# Shaping a minibinder against a putative nitrogen fixation-like protein

The starting design is a 79-residue, three-helix minibinder set against a putative nitrogen fixation-like protein from Magnetofaba australis.

Target sequence, possibly a single domain: MIFLTESRYTPQERKSMKVAITSQNRKSVTQHAGKCRNYWLYTVEAGVVVNKELLELPMGQAFHDWPHGQPHPIDGVDLYITASVGQGLRNRLAQNGTHVVITEQTDLELALEEGLASLAAE

Starting binder: SFPRFYFESLWREFLRAVERGASRKELRKMLKELIDAVERIRRVIEKGVPIYSEEELRELKRLFEEYERRLEEEIRRYL

The predicted pose of the binder on its target:
């Protein structure tokens, strides 16, 4: 096959999707999203994870403690995955157009797949 | 794996559109999305993104080869 690589095909403009998973312990999906300060952030492009990084917020910077009306580091994510979330944060995420997934998966990779599949099925 | 799920979902929608007689413009748009998905797989393979194990990279290579082959026919037909 000669070549999806370049000259004959103009790739569509790439759209990154940002995914956040609450992970206070940095190892699994955790509960109480509004109290969570640590997130695994994924960048997904056309169905493929192209970056993964840990976001660690200082004490006092969880959403529960965040100043009202101020931008929060998670405001820009497209998909937000957690084991549980309070109504205040859920409302903020909905206002941002963020798709929220509540999962019973504790494994981060399984939760990521669940959330991505949920969003793709819409 | 999610790359396979993502591509197969788009592929299914493309085949349904062909069956329904969708316009050539619509089919080209869908095909470009499929091409973008395969190109993403290729770039991850070439870049060696550290989040994938060797086993996962081998699977991605297999997916790339399969999907590239499928798309070659449709590219000739519609693009």
């Amino acid at each position: 096959m000669i070549f999806l690589t370049e000259s004959r095909y103009t790739p569509q403009e790439r759209k990154s999707m940002k995914v956040a998973i609450t992970s206070q312990n940095r190892k699994s999906v955790t509960q109480h999203a509004g109290k969570c300060r640590n997130y695994w952030l994924y960048t997904v492009e056309a169905g493929v994870v192209v970056n993964k990084e840990l976001l660690e917020l200082p004490m006092g910077q969880a959403f529960h403690d965040w100043p009202h009306g101020q931008p929060h580091p998670i405001d820009g994510v497209d998909l937000y995955i957690t084991a549980s979330v309070g109504q205040g944060l859920r409302n903020r995420l909905a206002q941002n157009g963020t798709h929220v997934v509540i999962t019973e998966q504790t494994d981060l990779e399984l939760a990521l797949e669940e959330g991505l599949a949920s969003l793709a099925a819409e | 794996s999610f790359p396979r799920f993502y591509f197969e979902s788009l592929w299914r929608e493309f085949l349904r559109a062909v069956e329904r007689g969708a316009s050539r413009k619509e089919l080209r748009k869908m095909l470009k999305e499929l091409i973008d998905a395969v190109e993403r797989i290729r770039r991850v393979i070439e870049k060696g993104v550290p989040i994938y194990s060797e086993e996962e990279l081998r699977e991605l290579k297999r997916l790339f080869e399969e999907y590239e082959r499928r798309l070659e026919e449709e590219i000739r037909r519609y693009l």

The binder straddles the target's strand-loop-strand segment from Glu45 to Lys52. Its first helix touches the Ala46–Gly47 loop and a target helix at Leu116 and Ala117. Its second helix crosses target Val48, and the following loop uses Tyr52 to hydrogen-bond to the backbone of target Val49. Its third helix meets the target's N-terminal tail.

Every structure here is computed, and every verdict comes from predicted interface scores, with no affinity measured. Each mutant is compared with the reference, the best design so far, and its mutations carry forward only if it becomes the new reference.

## The central strands and their flanks

R40A greatly increases predicted affinity and becomes the reference. Binder Arg40, in helix 2, lies against target Glu45, Ala46 and Val48, forming a salt bridge with Glu45 but also approaching the positive charge of target Arg14. Alanine keeps only the Val48 contact. Relief from crowding or repulsion probably outweighs the lost salt bridge.

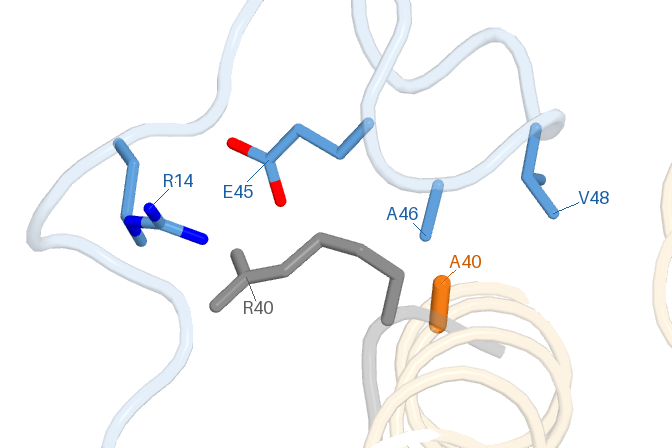
R40A beside target Arg14, Glu45, Ala46 and Val48, with the old side chain gray, the new one orange and target residues blue. Only one of the repeated predictions is pictured each time, with dashes for its possible hydrogen bonds; some don't hold up in repeat predictions, and the text doesn't count them.

I75V leaves predicted binding about the same. In the reference, this helix 3 isoleucine rests on target Phe3, and the shorter valine still reaches that ring.

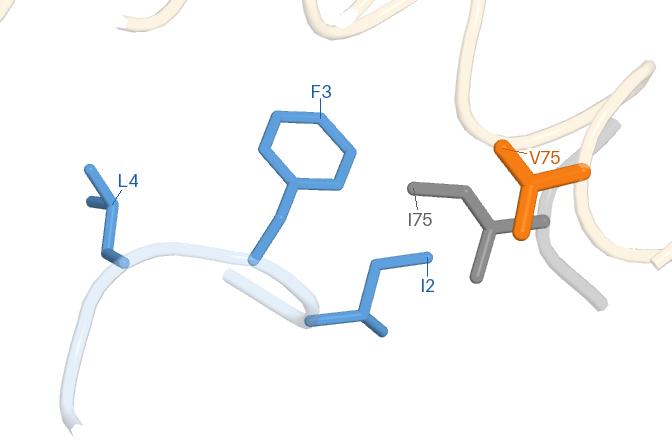
I75V near target Ile2, Phe3 and Leu4.

F2M/Y6L is a far poorer predicted binder. In helix 1, Phe2 covers target Gly47, Leu116 and Ala117, while Tyr6 covers Ala46 and Gly47. With both rings replaced, the binder cannot be placed reliably. A flat ring may suit the exposed backbone of this small-residue loop, though the two mutations cannot be judged separately.

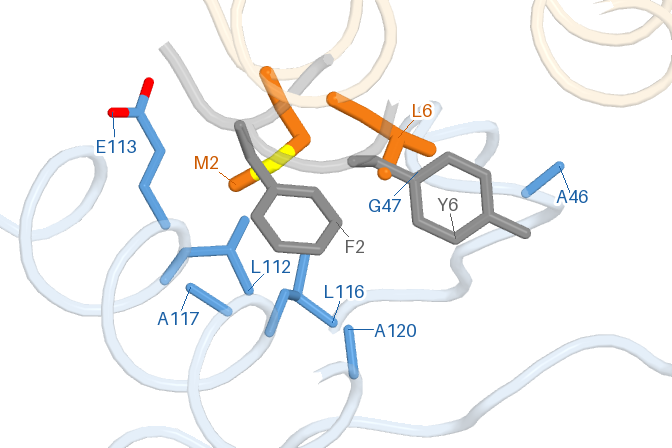
F2M/Y6L with target Ala46, Gly47 and helix residues including Leu116 and Ala117.

With D36E/L71A, predicted binding is weaker. Binder Asp36 grazes target Pro11 and Ala46, and glutamate is similarly tentative against Tyr9, Gln12 and Ala46. Shortening binder Leu71 removes a faint contact with target Phe3, while binder Ile35 gains one with target Tyr9. These small shifts do not clearly explain the decline.

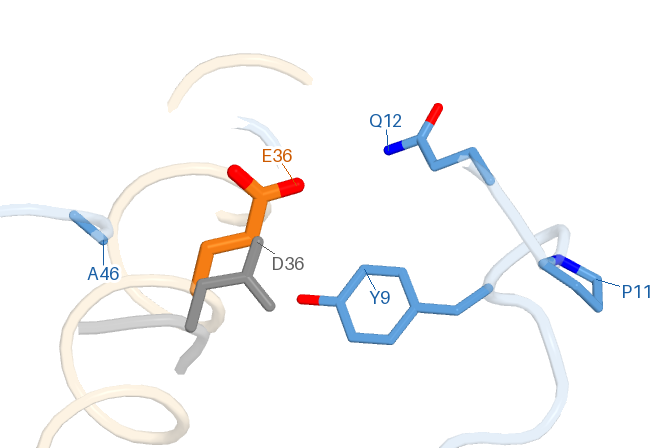
D36E among target Tyr9, Pro11, Gln12 and Ala46.

S1V/Y6R is much less likely to bind, by the model. Binder Ser1 only brushes target Glu113 in the reference, whereas Tyr6 lies on the target's Ala46–Gly47 loop. The mutant has no dependable docking arrangement. Both mutants that replace Tyr6 fare this way, suggesting that its ring matters, although neither changes it alone.

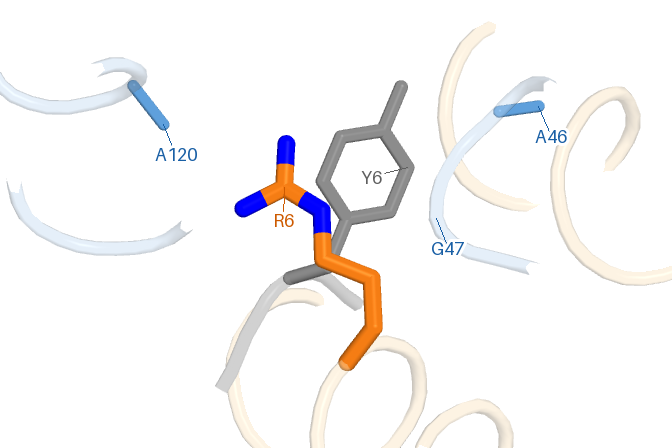
Y6R near target Ala46, Gly47 and Ala120.

## Helix 3 and the middle of the interface

L79V makes no appreciable difference to the score. The binder's terminal leucine has no consistent partner, and valine's new contact with target Arg8 seems too peripheral to matter.

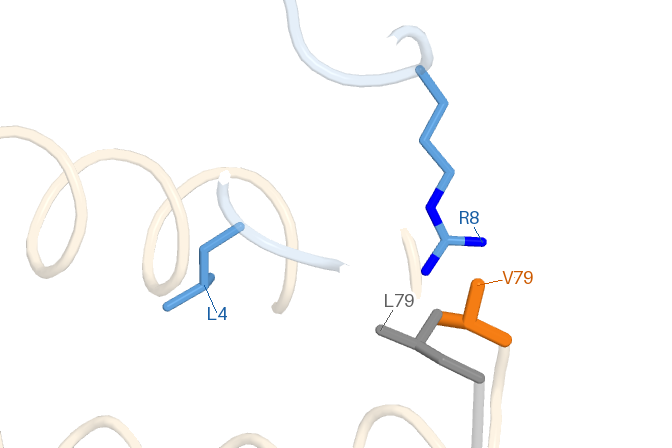
L79V with target Leu4 and Arg8.

Predicted affinity also holds steady with E68L. Binder Glu68 touches target Phe3, and leucine touches both Phe3 and Leu4. A nonpolar side chain looks like a natural match, but extra contact with this possibly flexible tail brings no evident benefit.

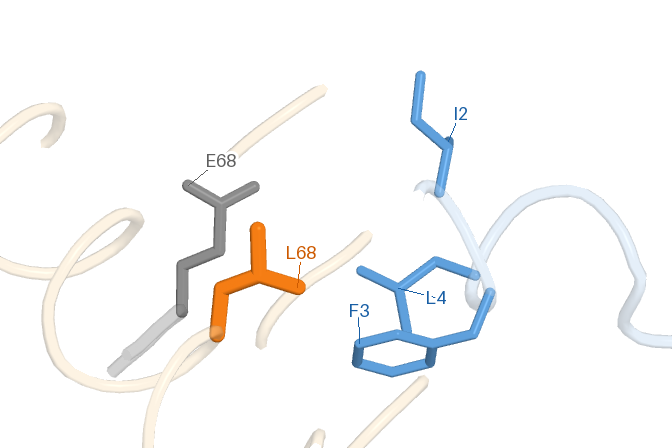
E68L beside target Ile2, Phe3 and Leu4.

A40K/I75L is far inferior by the score. The reference sets Ala40 against target Val48 and Ile75 against target Phe3, but the mutant's placement is too uncertain to assign contacts. Lysine is the likelier cause, since it restores a long, positive side chain where arginine was unfavorable. A contribution from I75L remains possible.

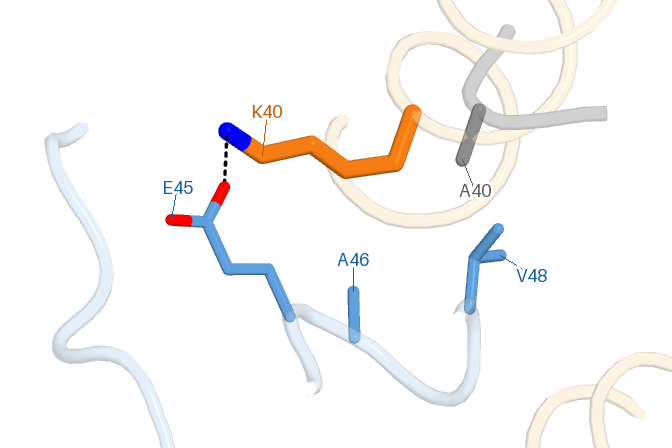
A40K with target Glu45, Ala46 and Val48.

F64Q/L79M is about as likely to bind as the reference, by the model. Neither binder position maintains contact with the target before or after, which fits the outcome.

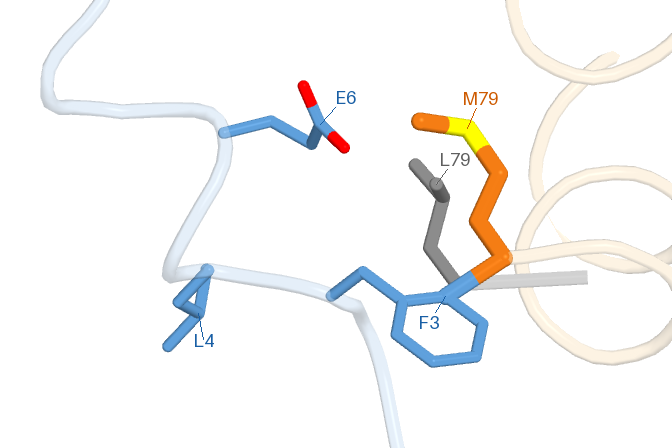
L79M with target Phe3, Leu4 and Glu6.

Predicted affinity decreases sharply with A37F/V44I. Binder Ala37 just reaches target Ala46 and Val48, whereas phenylalanine presses on Ala46. At binder position 44, isoleucine adds target Glu45 and Val50 to valine's Val48 contact. The whole binder shifts: its Pro3 meets target Gly47 and its Ile35 meets Tyr9 and Pro11, but Ala40 leaves target Val48. The added bulk may stop helix 2 from seating closely.

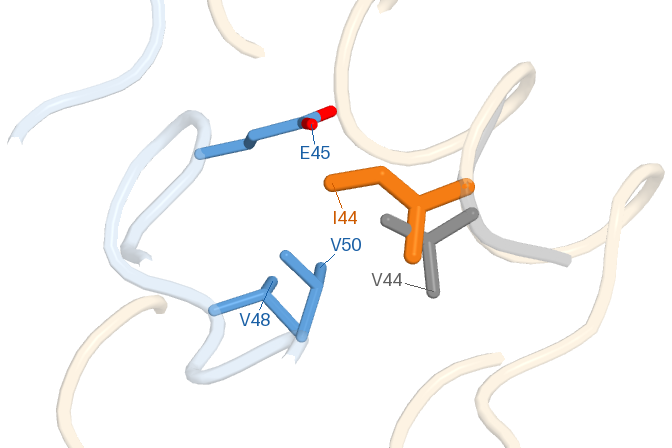
V44I near target Glu45, Val48 and Val50, with the old binder superimposed on the new pose.

## The target helix and the patch around target Tyr9

F2I/F64Y is a comparable predicted binder. Isoleucine trades binder Phe2's contacts with target Gly47, Leu116 and Ala117 for Glu109, Leu112 and Glu113. Binder position 64, previously out of contact, now skims target Phe3, and binder Glu56 is no longer near the like-charged target Glu109. The ring at position 2 appears dispensable.

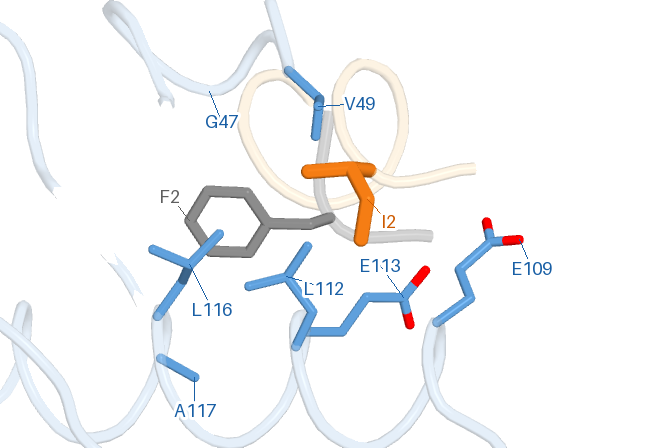
F2I with target Gly47, Val49 and helix residues including Glu109, Leu112 and Glu113.

K32F/A37T makes predicted binding stronger and becomes the reference. Binder Lys32 hardly reaches target Tyr9, but phenylalanine settles against it, as does binder Ile35. Thr37 replaces alanine's light contacts with a hydrogen bond to the backbone of target Ala46, while binder Val44 loses target Val48. Aromatic packing, a compact hydroxyl pairing with exposed backbone, or both could account for the gain.

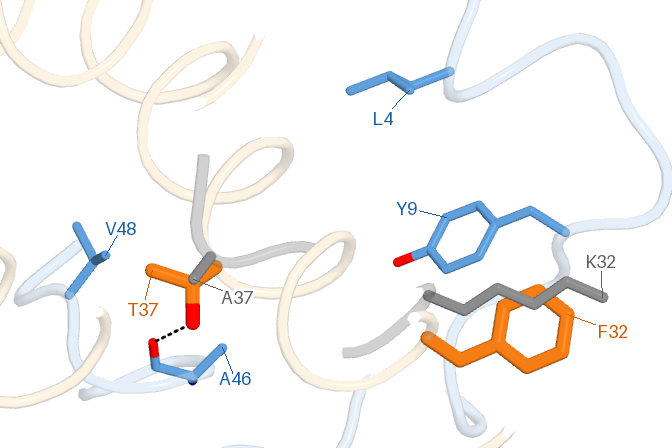
K32F/A37T with target Leu4, Tyr9, Ala46 and Val48.

I35V is level with the reference by the score. The smaller binder residue gives up target Tyr9 and only grazes Leu4, so Phe32 may cover the tyrosine well enough alone.

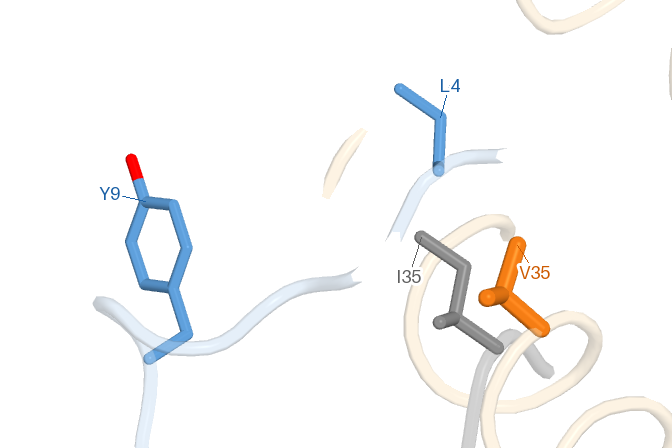
I35V near target Leu4 and Tyr9.

F2A/F5V is superior by the score and becomes the reference. Alanine reduces binder Phe2's packing on target Gly47, Leu116 and Ala117 to glancing contacts in that area, and binder position 5 moves from target Ala117 to Glu113. The backbone of binder Ser1 now hydrogen-bonds to Glu113, and Tyr6 gains target Leu116 and Ala120. Binder Pro3, Val44 and Ile51 lose contacts with target Val48, Val50 and Lys52, respectively. Smaller side chains plausibly let helix 1 settle against the target helix.

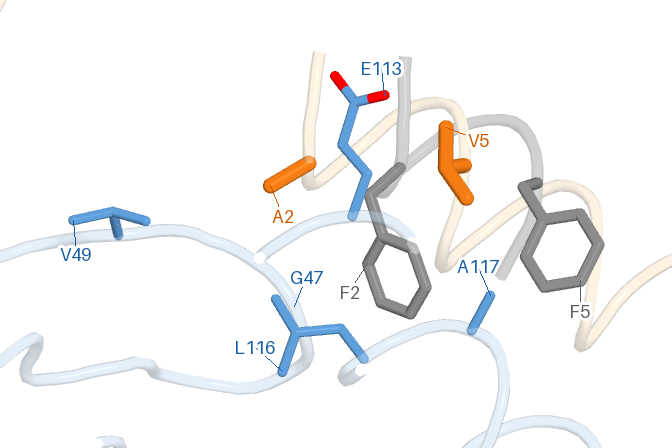
F2A/F5V with target Gly47, Val49, Glu113, Leu116 and Ala117.

## Helix 1 and the edges of the site

E13N leaves predicted affinity essentially unchanged. Binder Glu13 brushes target Ala120 and Ala121, while asparagine hydrogen-bonds to the Ala120 backbone and binder Val5 gains target Ala117. A bond at this edge may do little more than replace one with water.

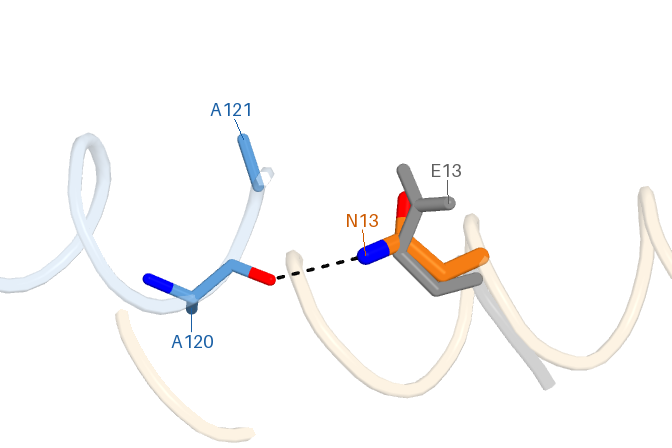
E13N beside target Ala120 and Ala121.

I35V/L79Q is neither a better nor a poorer predicted binder. Valine loses binder Ile35's contacts with target Phe3 and Tyr9, position 79 stays unengaged, and binder Glu13 picks up target Ala121. Again, isoleucine's extra reach seems optional.

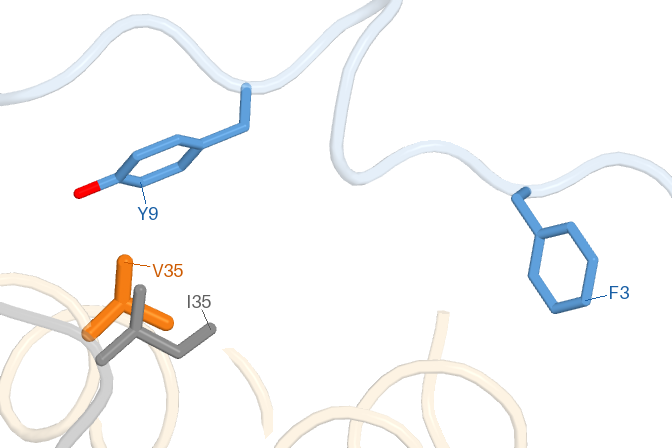
I35V with target Phe3 and Tyr9.

P3H/I75Y is less likely to bind, by the model. Binder Pro3 skims target Gly47 and Val48, whereas histidine rests against Val48. Tyr75 keeps isoleucine's contact with target Phe3 and adds Ser7. Binder Ala2 and Phe64 also gain target Leu112 and Met1, respectively. These added contacts leave the decline unexplained.

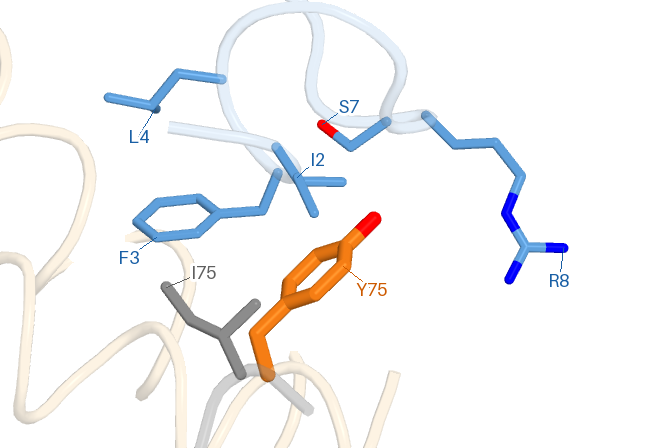
I75Y among target Ile2, Phe3, Leu4, Ser7 and Arg8.

With A2Y/L79Q, predicted affinity decreases. Where alanine touches lightly, binder Tyr2 lies on target Gly47 and Leu116 and hydrogen-bonds to the Leu116 backbone. The previously unengaged position 79 grazes target Arg8. Binder Pro3, Val44 and Ile51 recover their strand contacts, but Ser1 and Val5 lose target Glu113, and Tyr6 loses Leu116. This largely reverses the F2A/F5V rearrangement, and since L79Q is tolerated alongside I35V, the bulky tyrosine is the likelier cause.

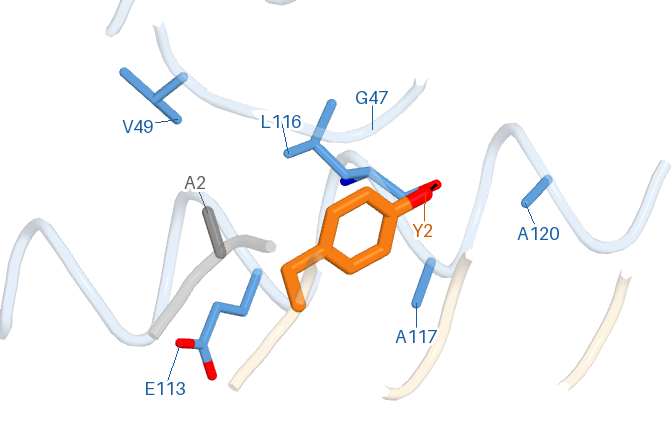
A2Y with target Gly47, Val49, Glu113, Leu116, Ala117 and Ala120.

## The whole interface

The best design is F2A/F5V/K32F/A37T/R40A. It is a far better predicted binder than the start, and its interface is modelled with confidence.

Its sequence: SAPRVYFESLWREFLRAVERGASRKELRKMLFELIDTVEAIRRVIEKGVPIYSEEELRELKRLFEEYERRLEEEIRRYL

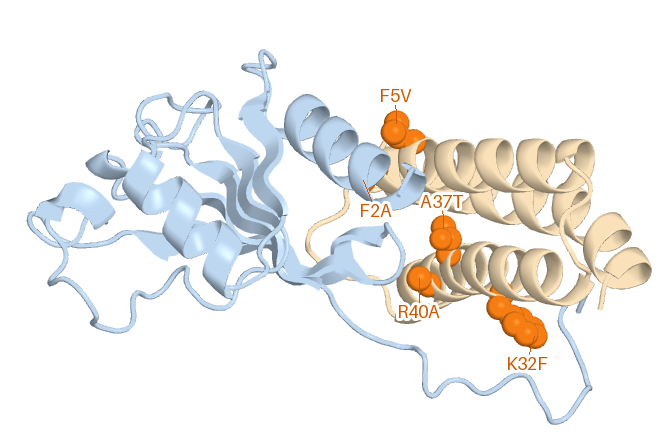
The final complex, with the target pale blue, the binder pale orange and side chains that differ from the start as orange spheres.

The predictions favor a low-profile helix 2 over the target's Glu45–Val48 segment. Alanine at binder position 40 has the clearest support, and binder Arg43 supplies a salt bridge to Glu45 in the best design. Threonine at 37, bonding to the target's Ala46 backbone, and an aromatic residue at 32, against target Tyr9, are favored as a pair.

On helix 1, they favor small residues at 2 and 5 together, with Tyr6 spanning the target's loop and helix. Binder Ile51 and Tyr52 provide nonpolar packing and a backbone hydrogen bond at target Val49, though neither is tested by mutation.

The changes to avoid are long, positive side chains at binder position 40 and, on the evidence of double mutants, added bulk at 37 and 44 together, replacement of Tyr6, and a large ring returned to position 2. Extra contacts between helix 3 and the target's tail offer no predicted gain in these mutants.